# Refining a nanobody against a fungal ricin B lectin domain

The target is a ricin B lectin domain-containing protein from Agaricomycetes, possibly a single domain of it. The binding site consists mostly of loops, including an alanine-rich stretch and an acidic one, with neighbouring strands contributing. The binder is a 119-residue nanobody. Nothing here has been measured: the structures are predictions, and every outcome is inferred from them.

Target sequence: MYISLPAGPVDVQRHLSTIVPAIDTERYTITNAKFLNAALLRDANSESDVVAAAAAAEITPNEVWHITLLSNKRYTIQNYGAASFATCRFRATKGDNVVGGACSQQWLILESRIDGRYIISPLNADLCWGLKDDENDTPVTLASTPRDLKNQWIFCKVSM

Starting nanobody: QVQLVESGGGLVQAGGSLRLSCGASGTTIRLFKMGWYRQASGKQRELVASINKNGITFYADSVKGRFTISRDNAKNTVYLQMNSLKPEDTAVYYCKATRSSGRSSYSYWGQGTQVTVSS

In silico complex, binder last:
């Protein structure tokens, strides 16, 4: 039934609940919006780089990420194959690598102005996941230009 | 032996259309990222459009809305539909196929087809 209150009371709590990206808790591939290479973690070694590679013949567990939406509207990003979490150093600076770690870290995932494109950022730095080129195994590094499509990502759900 | 062969280039007046084709032999393209690049005289080769195995596309800003990349895996062919052509679209157009297997990467280029847009 359509609401008949055209200018009904504004729920202050609803205004405070604010905008949250549409990414749900699920398993995804994470594809670069410019280079169309997929993010992966090749092993579980501490501080191994998260890298991007051209599509493999079939989706491997190392290209799959379990993304968990937390109650505070932040995310954890865990590699399905390696079981490691995507992380970066606490005081992140431009050019820092995104790496695999045993402990989870919280990320922001926000939709860009282009539908279906997302920006992945650490909580305490004005930086985002990016790629500098389309080469195989180019490290994912933190960039300062979130409007550049090389620093935006597409999430595609993966069925079990 | 893998080969990519472009066709469909030629001379066209501004505002016209062309459809480029890239036929592959020696491999199937189903699992490849396919791309169109162009190189104008005296300039660096630039990415024009690409499409991955799942159908996700990218277009350079200079061609977005005018060019459409598509693939037909059954015909082992990728296409570039070029509409509303401008003189600045004049270039040699190259097809590229890329995929990976583990840490190995396989890339193949075609020989190119000339597109000339006259005013």
């Amino acid at each position: 039934m359509y609401i008949s209150l055209p200018a009904g009371p504004v729920d202050v709590q609803r205004h405070l609940s604010t905008i949250v990206p549409a990414i749900d808790t699920e398993r995804y591939t994470i594809t670069n919006a410019k280079f169309l290479n997929a993010a992966l973690l090749r092993d579980a070694n501490s501080e191994s780089d998260v890298v991007a590679a051209a599509a493999a013949a079939e989706i491997t567990p190392n290209e799959v990420w379990h993304i968990t939406l937390l109650s505070n509207k932040r995310y954890t990003i865990q590699n399905y194959g390696a079981a490691s979490f995507a992380t970066c150093r606490f005081r992140a600076t431009k050019g820092d690598n995104v790496v695999g770690g045993a402990c989870s870290q919280q990320w922001l995932i926000l939709e860009s102005r282009i539908d279906g494109r997302y920006i992945i950022s650490p909580l305490n730095a004005d930086l985002c996941w990016g790629l500098k080129d389309d080469e195989n195994d180019t490290p994912v590094t933190l960039a300062s230009t979130p409007r550049d499509l090389k620093n935006q990502w597409i999430f595609c759900k993966v069925s079990m | 032996q893998v080969q990519l062969v472009e066709s469909g280039g030629g001379l066209v007046q501004a505002g016209g259309s062309l459809r480029l084709s890239c036929g592959a032999s020696g491999t199937t393209i189903r699992l490849f990222k396919m791309g169109w690049y162009r190189q104008a005289s005296g300039k660096q080769r630039e990415l024009v459009a690409s499409i991955n195995k799942n159908g996700i596309t990218f277009y350079a800003d200079s061609v977005k809305g005018r060019f459409t990349i598509s693939r037909d895996n059954a015909k082992n062919t990728v296409y570039l539909q070029m509409n509303s052509l401008k003189p600045e679209d004049t270039a040699v157009y190259y097809c590229k196929a890329t995929r990976s297997s583990g840490r190995s990467s396989y890339s193949y280029w075609g020989q190119g087809t000339q597109v000339t847009v006259s005013s």

Residues are numbered sequentially along each chain, not by an antibody scheme. Each mutant carries substitutions in the nanobody and is compared with the baseline, the best design up to that point.

## CDR3 and the CDR2 face

Y106A, in CDR3, underperforms in silico, so the starting design remains the baseline. The tyrosine has no lasting contact with the target, and alanine only grazes target N136. Nearby, binder R103 loses its side-chain contact with target R42. The ring may therefore help shape the loop.

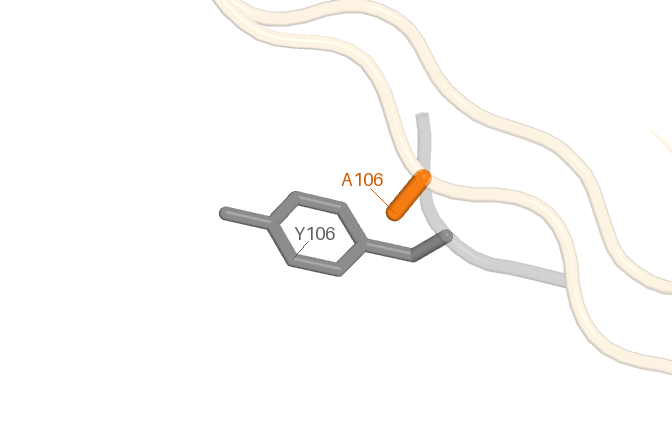
Y106A, with no target residue near enough to draw; close-ups show the old side chain in gray, the new in orange and target residues in blue. Throughout, dashed lines are the polar contacts of just the one model drawn; the text follows the consensus of the predictions, so the two can differ.

With I51F in CDR2 and K96A in CDR3, the modelled interaction gets far weaker, and no reliable binding arrangement emerges. Originally, I51 brushes target L36 and K96 brushes target D134. Added bulk might distort CDR2, or the lysine's charge might matter beside the aspartate, but the pair cannot separate these explanations.

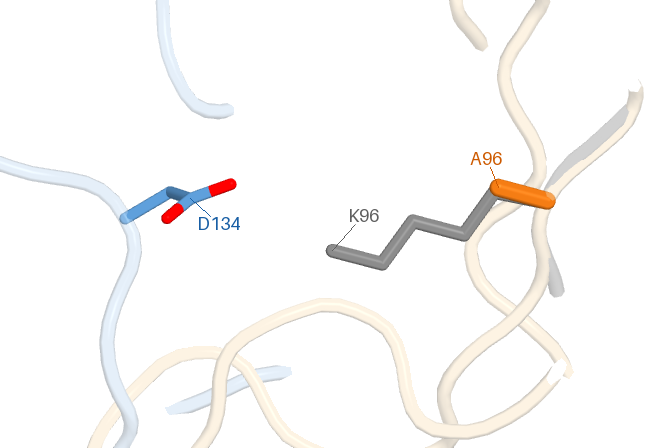
K96A near target D134, with the mutant laid onto the baseline's pose.

I56E with G102D also underperforms badly in silico and cannot be placed with confidence. In the baseline, I56 rests against target I154, and the G102 backbone hydrogen-bonds to target R42. Glutamate is a poor partner for a hydrophobic side chain, while aspartate may restrict a loop that needs glycine's flexibility.

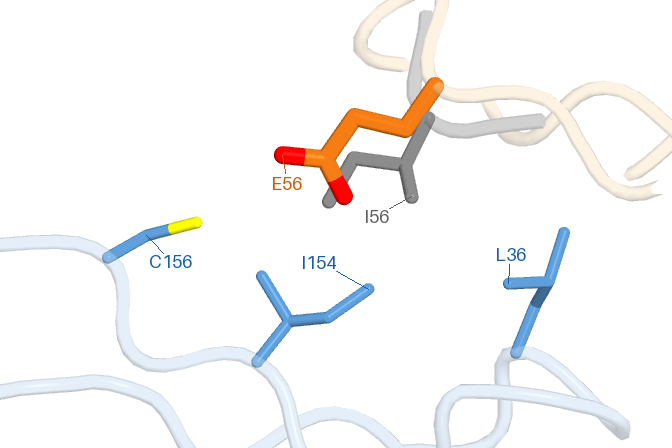
I56E among target L36, I154 and C156, with the mutant laid onto the baseline's pose.

Combining F58P and R99Y makes the modelled interaction much weaker, again leaving the complex uncertain. Binder F58 had lain across target K34, L36 and L149, whereas R99 only skimmed target A54. Proline removes that broad aromatic surface and constrains the backbone, making it a plausible but unproven culprit.

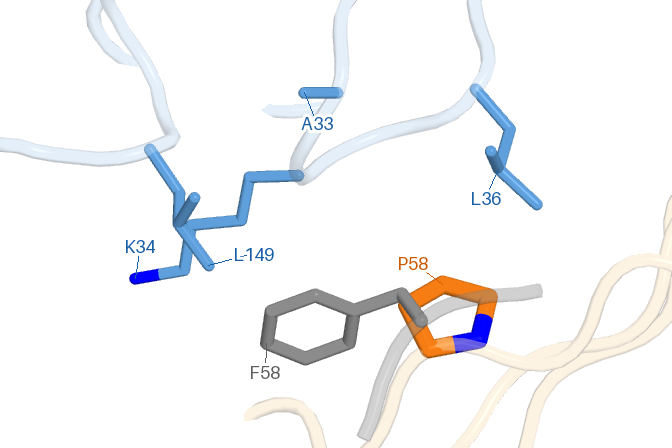
F58P with target A33, K34, L36 and L149.

K53R and F58Y, both in CDR2, together outperform the baseline in silico and are carried forward. Binder K53 had leaned on target A55 and hydrogen-bonded to the backbone of A56 and A57. Arginine keeps the A56 bond and forms a salt bridge with target E63, while Y58 preserves the phenylalanine's contacts. The salt bridge is an attractive explanation, although neither substitution is tested alone.

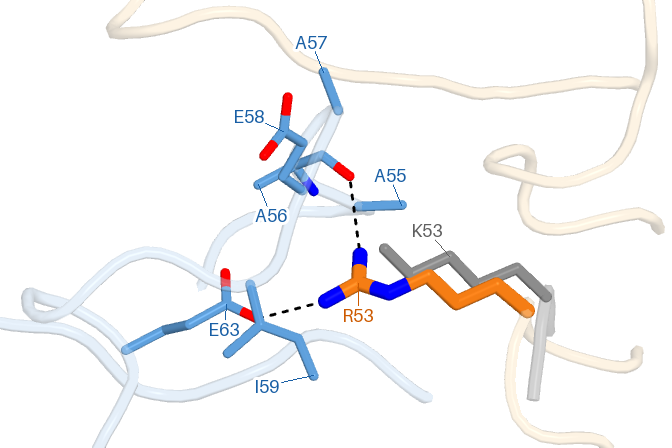
K53R beside target A55 to I59 and E63.

## Around target L36 and the alanine-rich loop

The mutant with K33R and G102N underperforms by a wide margin in silico, yielding no trustworthy complex. Binder K33, in CDR1, normally lies against target L36 and hydrogen-bonds to target N37 and the F35 backbone. Arginine keeps the charge but may not fit that geometry. Replacing G102 could also disturb its backbone bond to target R42.

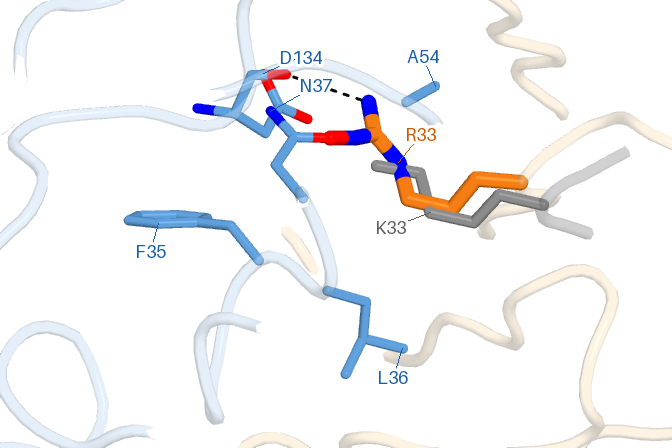
K33R with target F35, L36, N37, A54 and D134.

For L31V with S50W, the modelled interaction is far weaker. Valine touches target A57 just as leucine does, and tryptophan turns the serine's glancing contact with target K34 and L36 into firmer contact with F35 and L36. These contacts do not explain the loss, though so large a ring may crowd the interface.

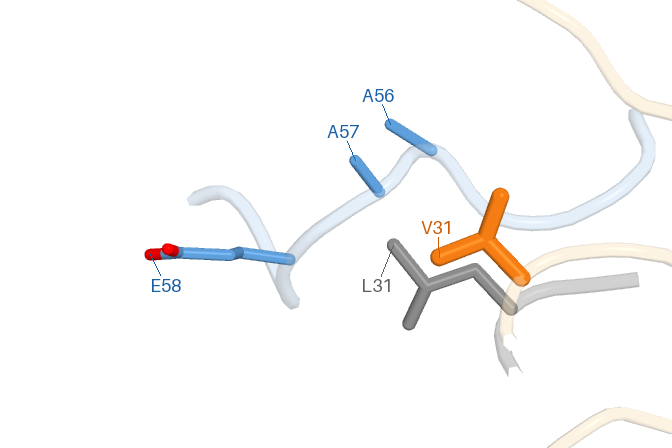
L31V beside target A56, A57 and E58.

L31N with S100G performs about the same in silico, and the baseline stays. Asparagine keeps the contact with target A57 and adds a hydrogen bond to its backbone. Where S100 only skims the target, the glycine backbone bonds to target A54, A55 and N136. Binder T98 and R99 also settle against the alanine-rich loop, but G102 and R103 lose contacts with target R42, which may cancel the gains.

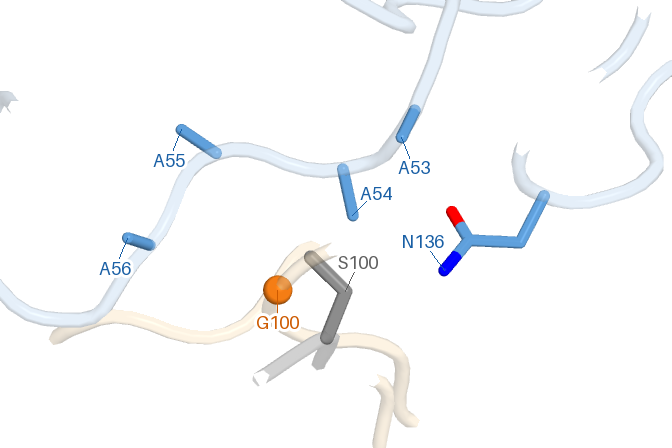
S100G with target A53 to A56 and N136.

The modelled interaction weakens with S50M and S105K. Like tryptophan before it, methionine at binder position 50 reaches target F35 and L36. Lysine retains the serine's contact with target N136, adding a salt bridge to E135 and a hydrogen bond to the D134 backbone. Meanwhile, binder R103 loses its backbone bond to N136. New contacts, even between complementary charges, do not guarantee a better prediction.

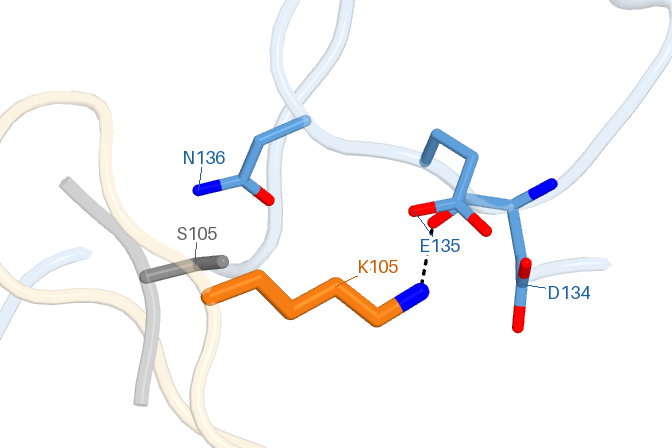
S105K beside target D134, E135 and N136.

## The CDR2 turn and the region of target R42

N54D outperforms in silico and joins the baseline. Neither asparagine nor aspartate at this CDR2 position holds a persistent contact with the target, but neighbouring I56 now also meets target T31. This single substitution clearly accounts for the gain, perhaps indirectly through the shape or charge of the turn.

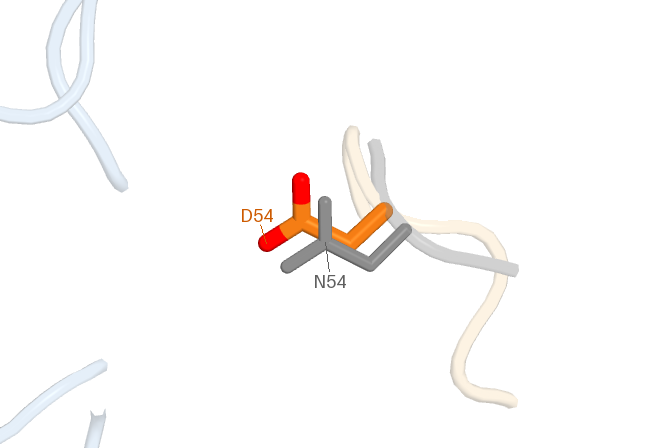
N54D, with no target residue near enough to draw.

R53Q paired with R103Y underperforms in silico. Glutamine bonds to the backbone of target A55, giving up the arginine's nonpolar contact there and its bond to A56. Tyrosine stays against target R42 and bonds to its backbone, removing a close pairing of positive charges but losing the bond to target N136. Binder D54 gains a salt bridge with target R14 as I56 leaves target T31, suggesting that CDR2 has shifted.

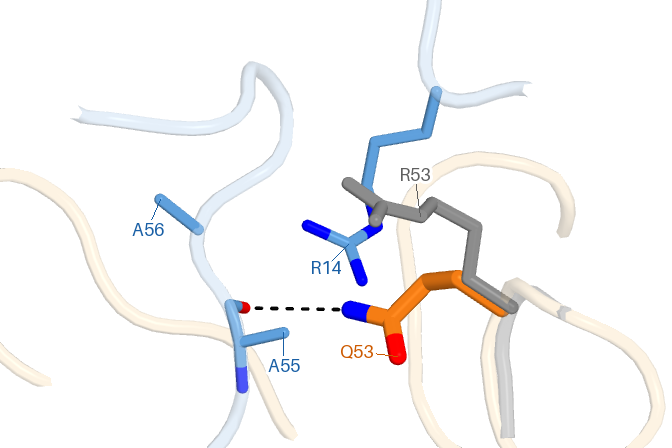
R53Q with target R14, A55 and A56, with the old binder laid onto the new pose.

N52M with R103D gives a far weaker modelled interaction and no dependable placement. Binder N52 had rested on target L36, and R103 had sat against target R42 while its backbone bonded to N136. Aspartate might seem a natural partner for R42, but this region also contains acidic residues. Alternatively, the longer methionine may not fit beside L36.

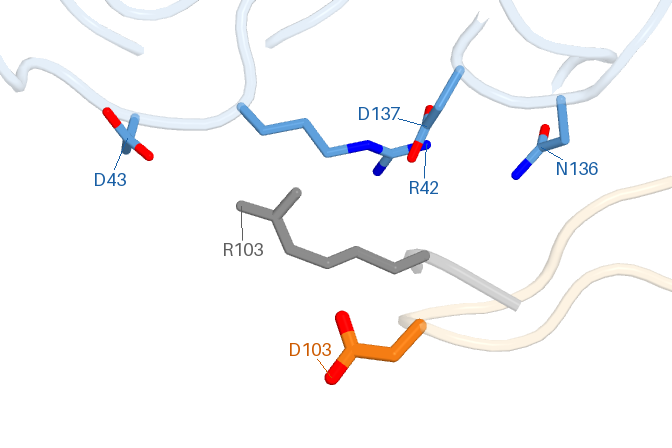
R103D near target R42, D43, N136 and D137, with the mutant laid onto the baseline's pose.

L31N, now with T98S, strongly outperforms in silico, and both substitutions enter the baseline. Asparagine again adds a backbone hydrogen bond to the contact with target A57. Serine, like threonine, only brushes target A54, and it also grazes N136. Binder R99 settles against target A56 and A57, and framework Y37 meets target D134. Binder R103 loses its N136 bond and its side-chain contact with the like-charged R42. Since L31N gave no net gain alongside S100G, the benefit appears to depend on the surrounding sequence, perhaps on how CDR3 sits.

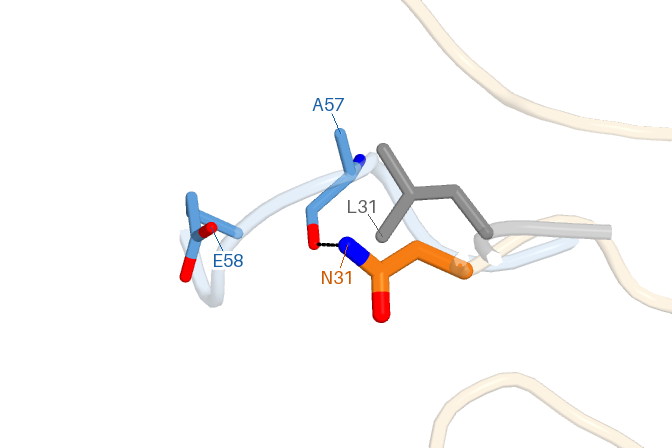
L31N beside target A57 and E58.

## The hydrophobic patch and CDR3's loop contacts

Y58W with R99L makes the modelled interaction much weaker. Tryptophan keeps the tyrosine's contacts with target K34 and L36, while leucine keeps the arginine's contact with target A56 but loses A57. That small change hardly explains so large a drop; the bigger ring or the missing charge may also matter.

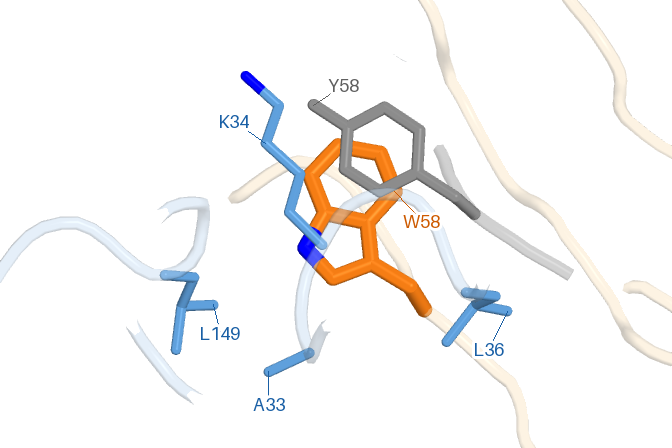
Y58W with target A33, K34, L36 and L149.

I56Y and S107L together underperform in silico. Tyrosine stays on target I154 but trades T31 for C156, and leucine cannot make the serine's hydrogen bond to target N136. Binder Y37 and S100 lose contacts with target D134 and A56, respectively. Binder R103 returns to target R42 and forms a salt bridge with D43, apparently too little to compensate.

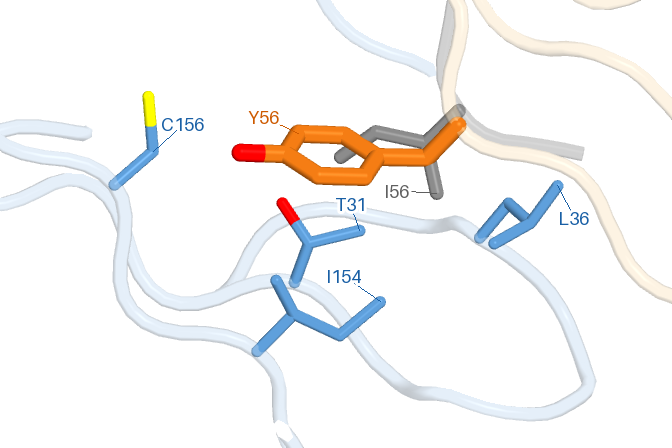
I56Y among target T31, L36, I154 and C156.

With S100A and Y106A, the modelled interaction falls sharply. In this baseline, S100 hydrogen-bonds to target R42 and to the backbone of A54 and A55, and it rests on A56. Alanine is left with only fleeting contacts, and position 106 loses its light touch on target N136. Binder N31, R53 and R99 also loosen their hold on the alanine-rich loop. The missing hydroxyl may contribute, but glycine was tolerated here in an earlier mutant, and Y106A was already unfavorable alone.

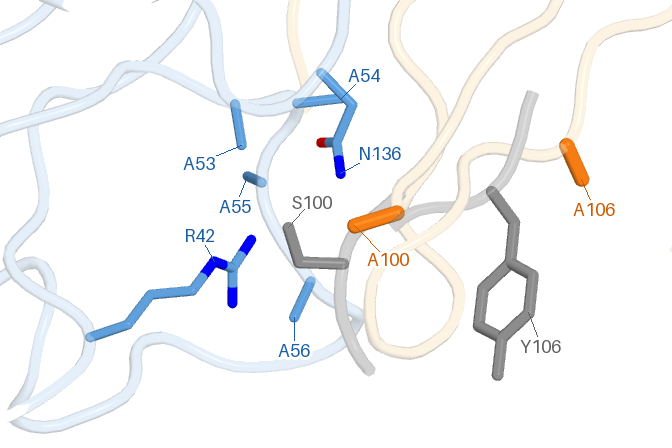
S100A and Y106A with target R42, A53 to A56 and N136.

T57V with Y58S underperforms heavily in silico. Valine, like threonine, just grazes target L36, and it also brushes R117. Serine still touches target K34 and L36 and adds hydrogen bonds to the A33 and K34 backbone, while binder L47 meets target F35. However, binder N31 loses its bond to target A57, and R53 and S100 lose contacts with target I59 and A56. Removing the ring may let the nanobody shift away from that loop.

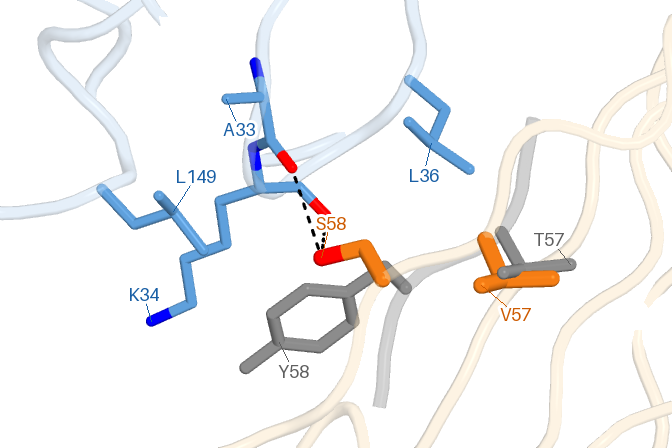
Y58S and T57V with target A33, K34, L36 and L149.

## The complete interface

The best design carries L31N, K53R, N54D, F58Y and T98S. It far outperforms the starting nanobody in silico, and its interface is predicted with confidence.

Final nanobody: QVQLVESGGGLVQAGGSLRLSCGASGTTIRNFKMGWYRQASGKQRELVASINRDGITYYADSVKGRFTISRDNAKNTVYLQMNSLKPEDTAVYYCKASRSSGRSSYSYWGQGTQVTVSS

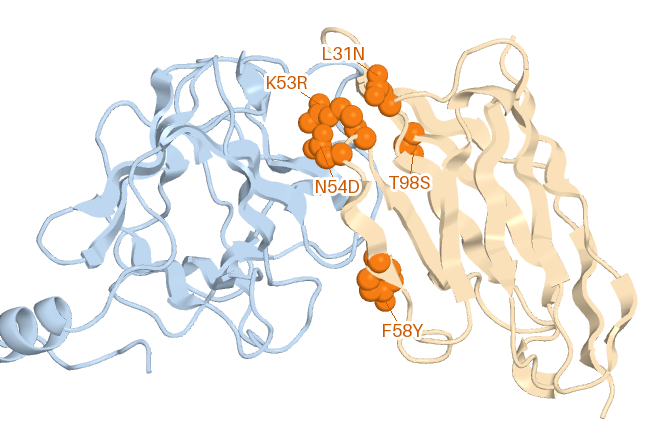
The final complex, with the target in pale blue, the binder in pale orange and the side chains that differ from the start as orange spheres.

The predictions favor a binder that hydrogen-bonds to the exposed backbone of target A54 to A57. Binder N31, R53 and S100 supply those bonds, with R99 lying alongside and R53 also pairing with target E63. Around target L36, they favor binder K33, N52 and a single aromatic ring at position 58. A branched hydrophobic residue at binder position 56 suits target T31 and I154.

On the acidic loop, the favored arrangement has binder Y37 and K96 engaging target D134, with small polar side chains at 105 and 107 meeting target N136. Binder D54, S98 and Y106 are worth keeping despite little direct contact.

The predictions argue against bulk at binder position 50, replacing G102 or R103, and putting proline, serine or tryptophan at 58. These warnings come from paired substitutions, so each is provisional. They also argue against adding a salt bridge at the expense of existing contacts, since several mutants gain one and still have a weaker modelled interaction.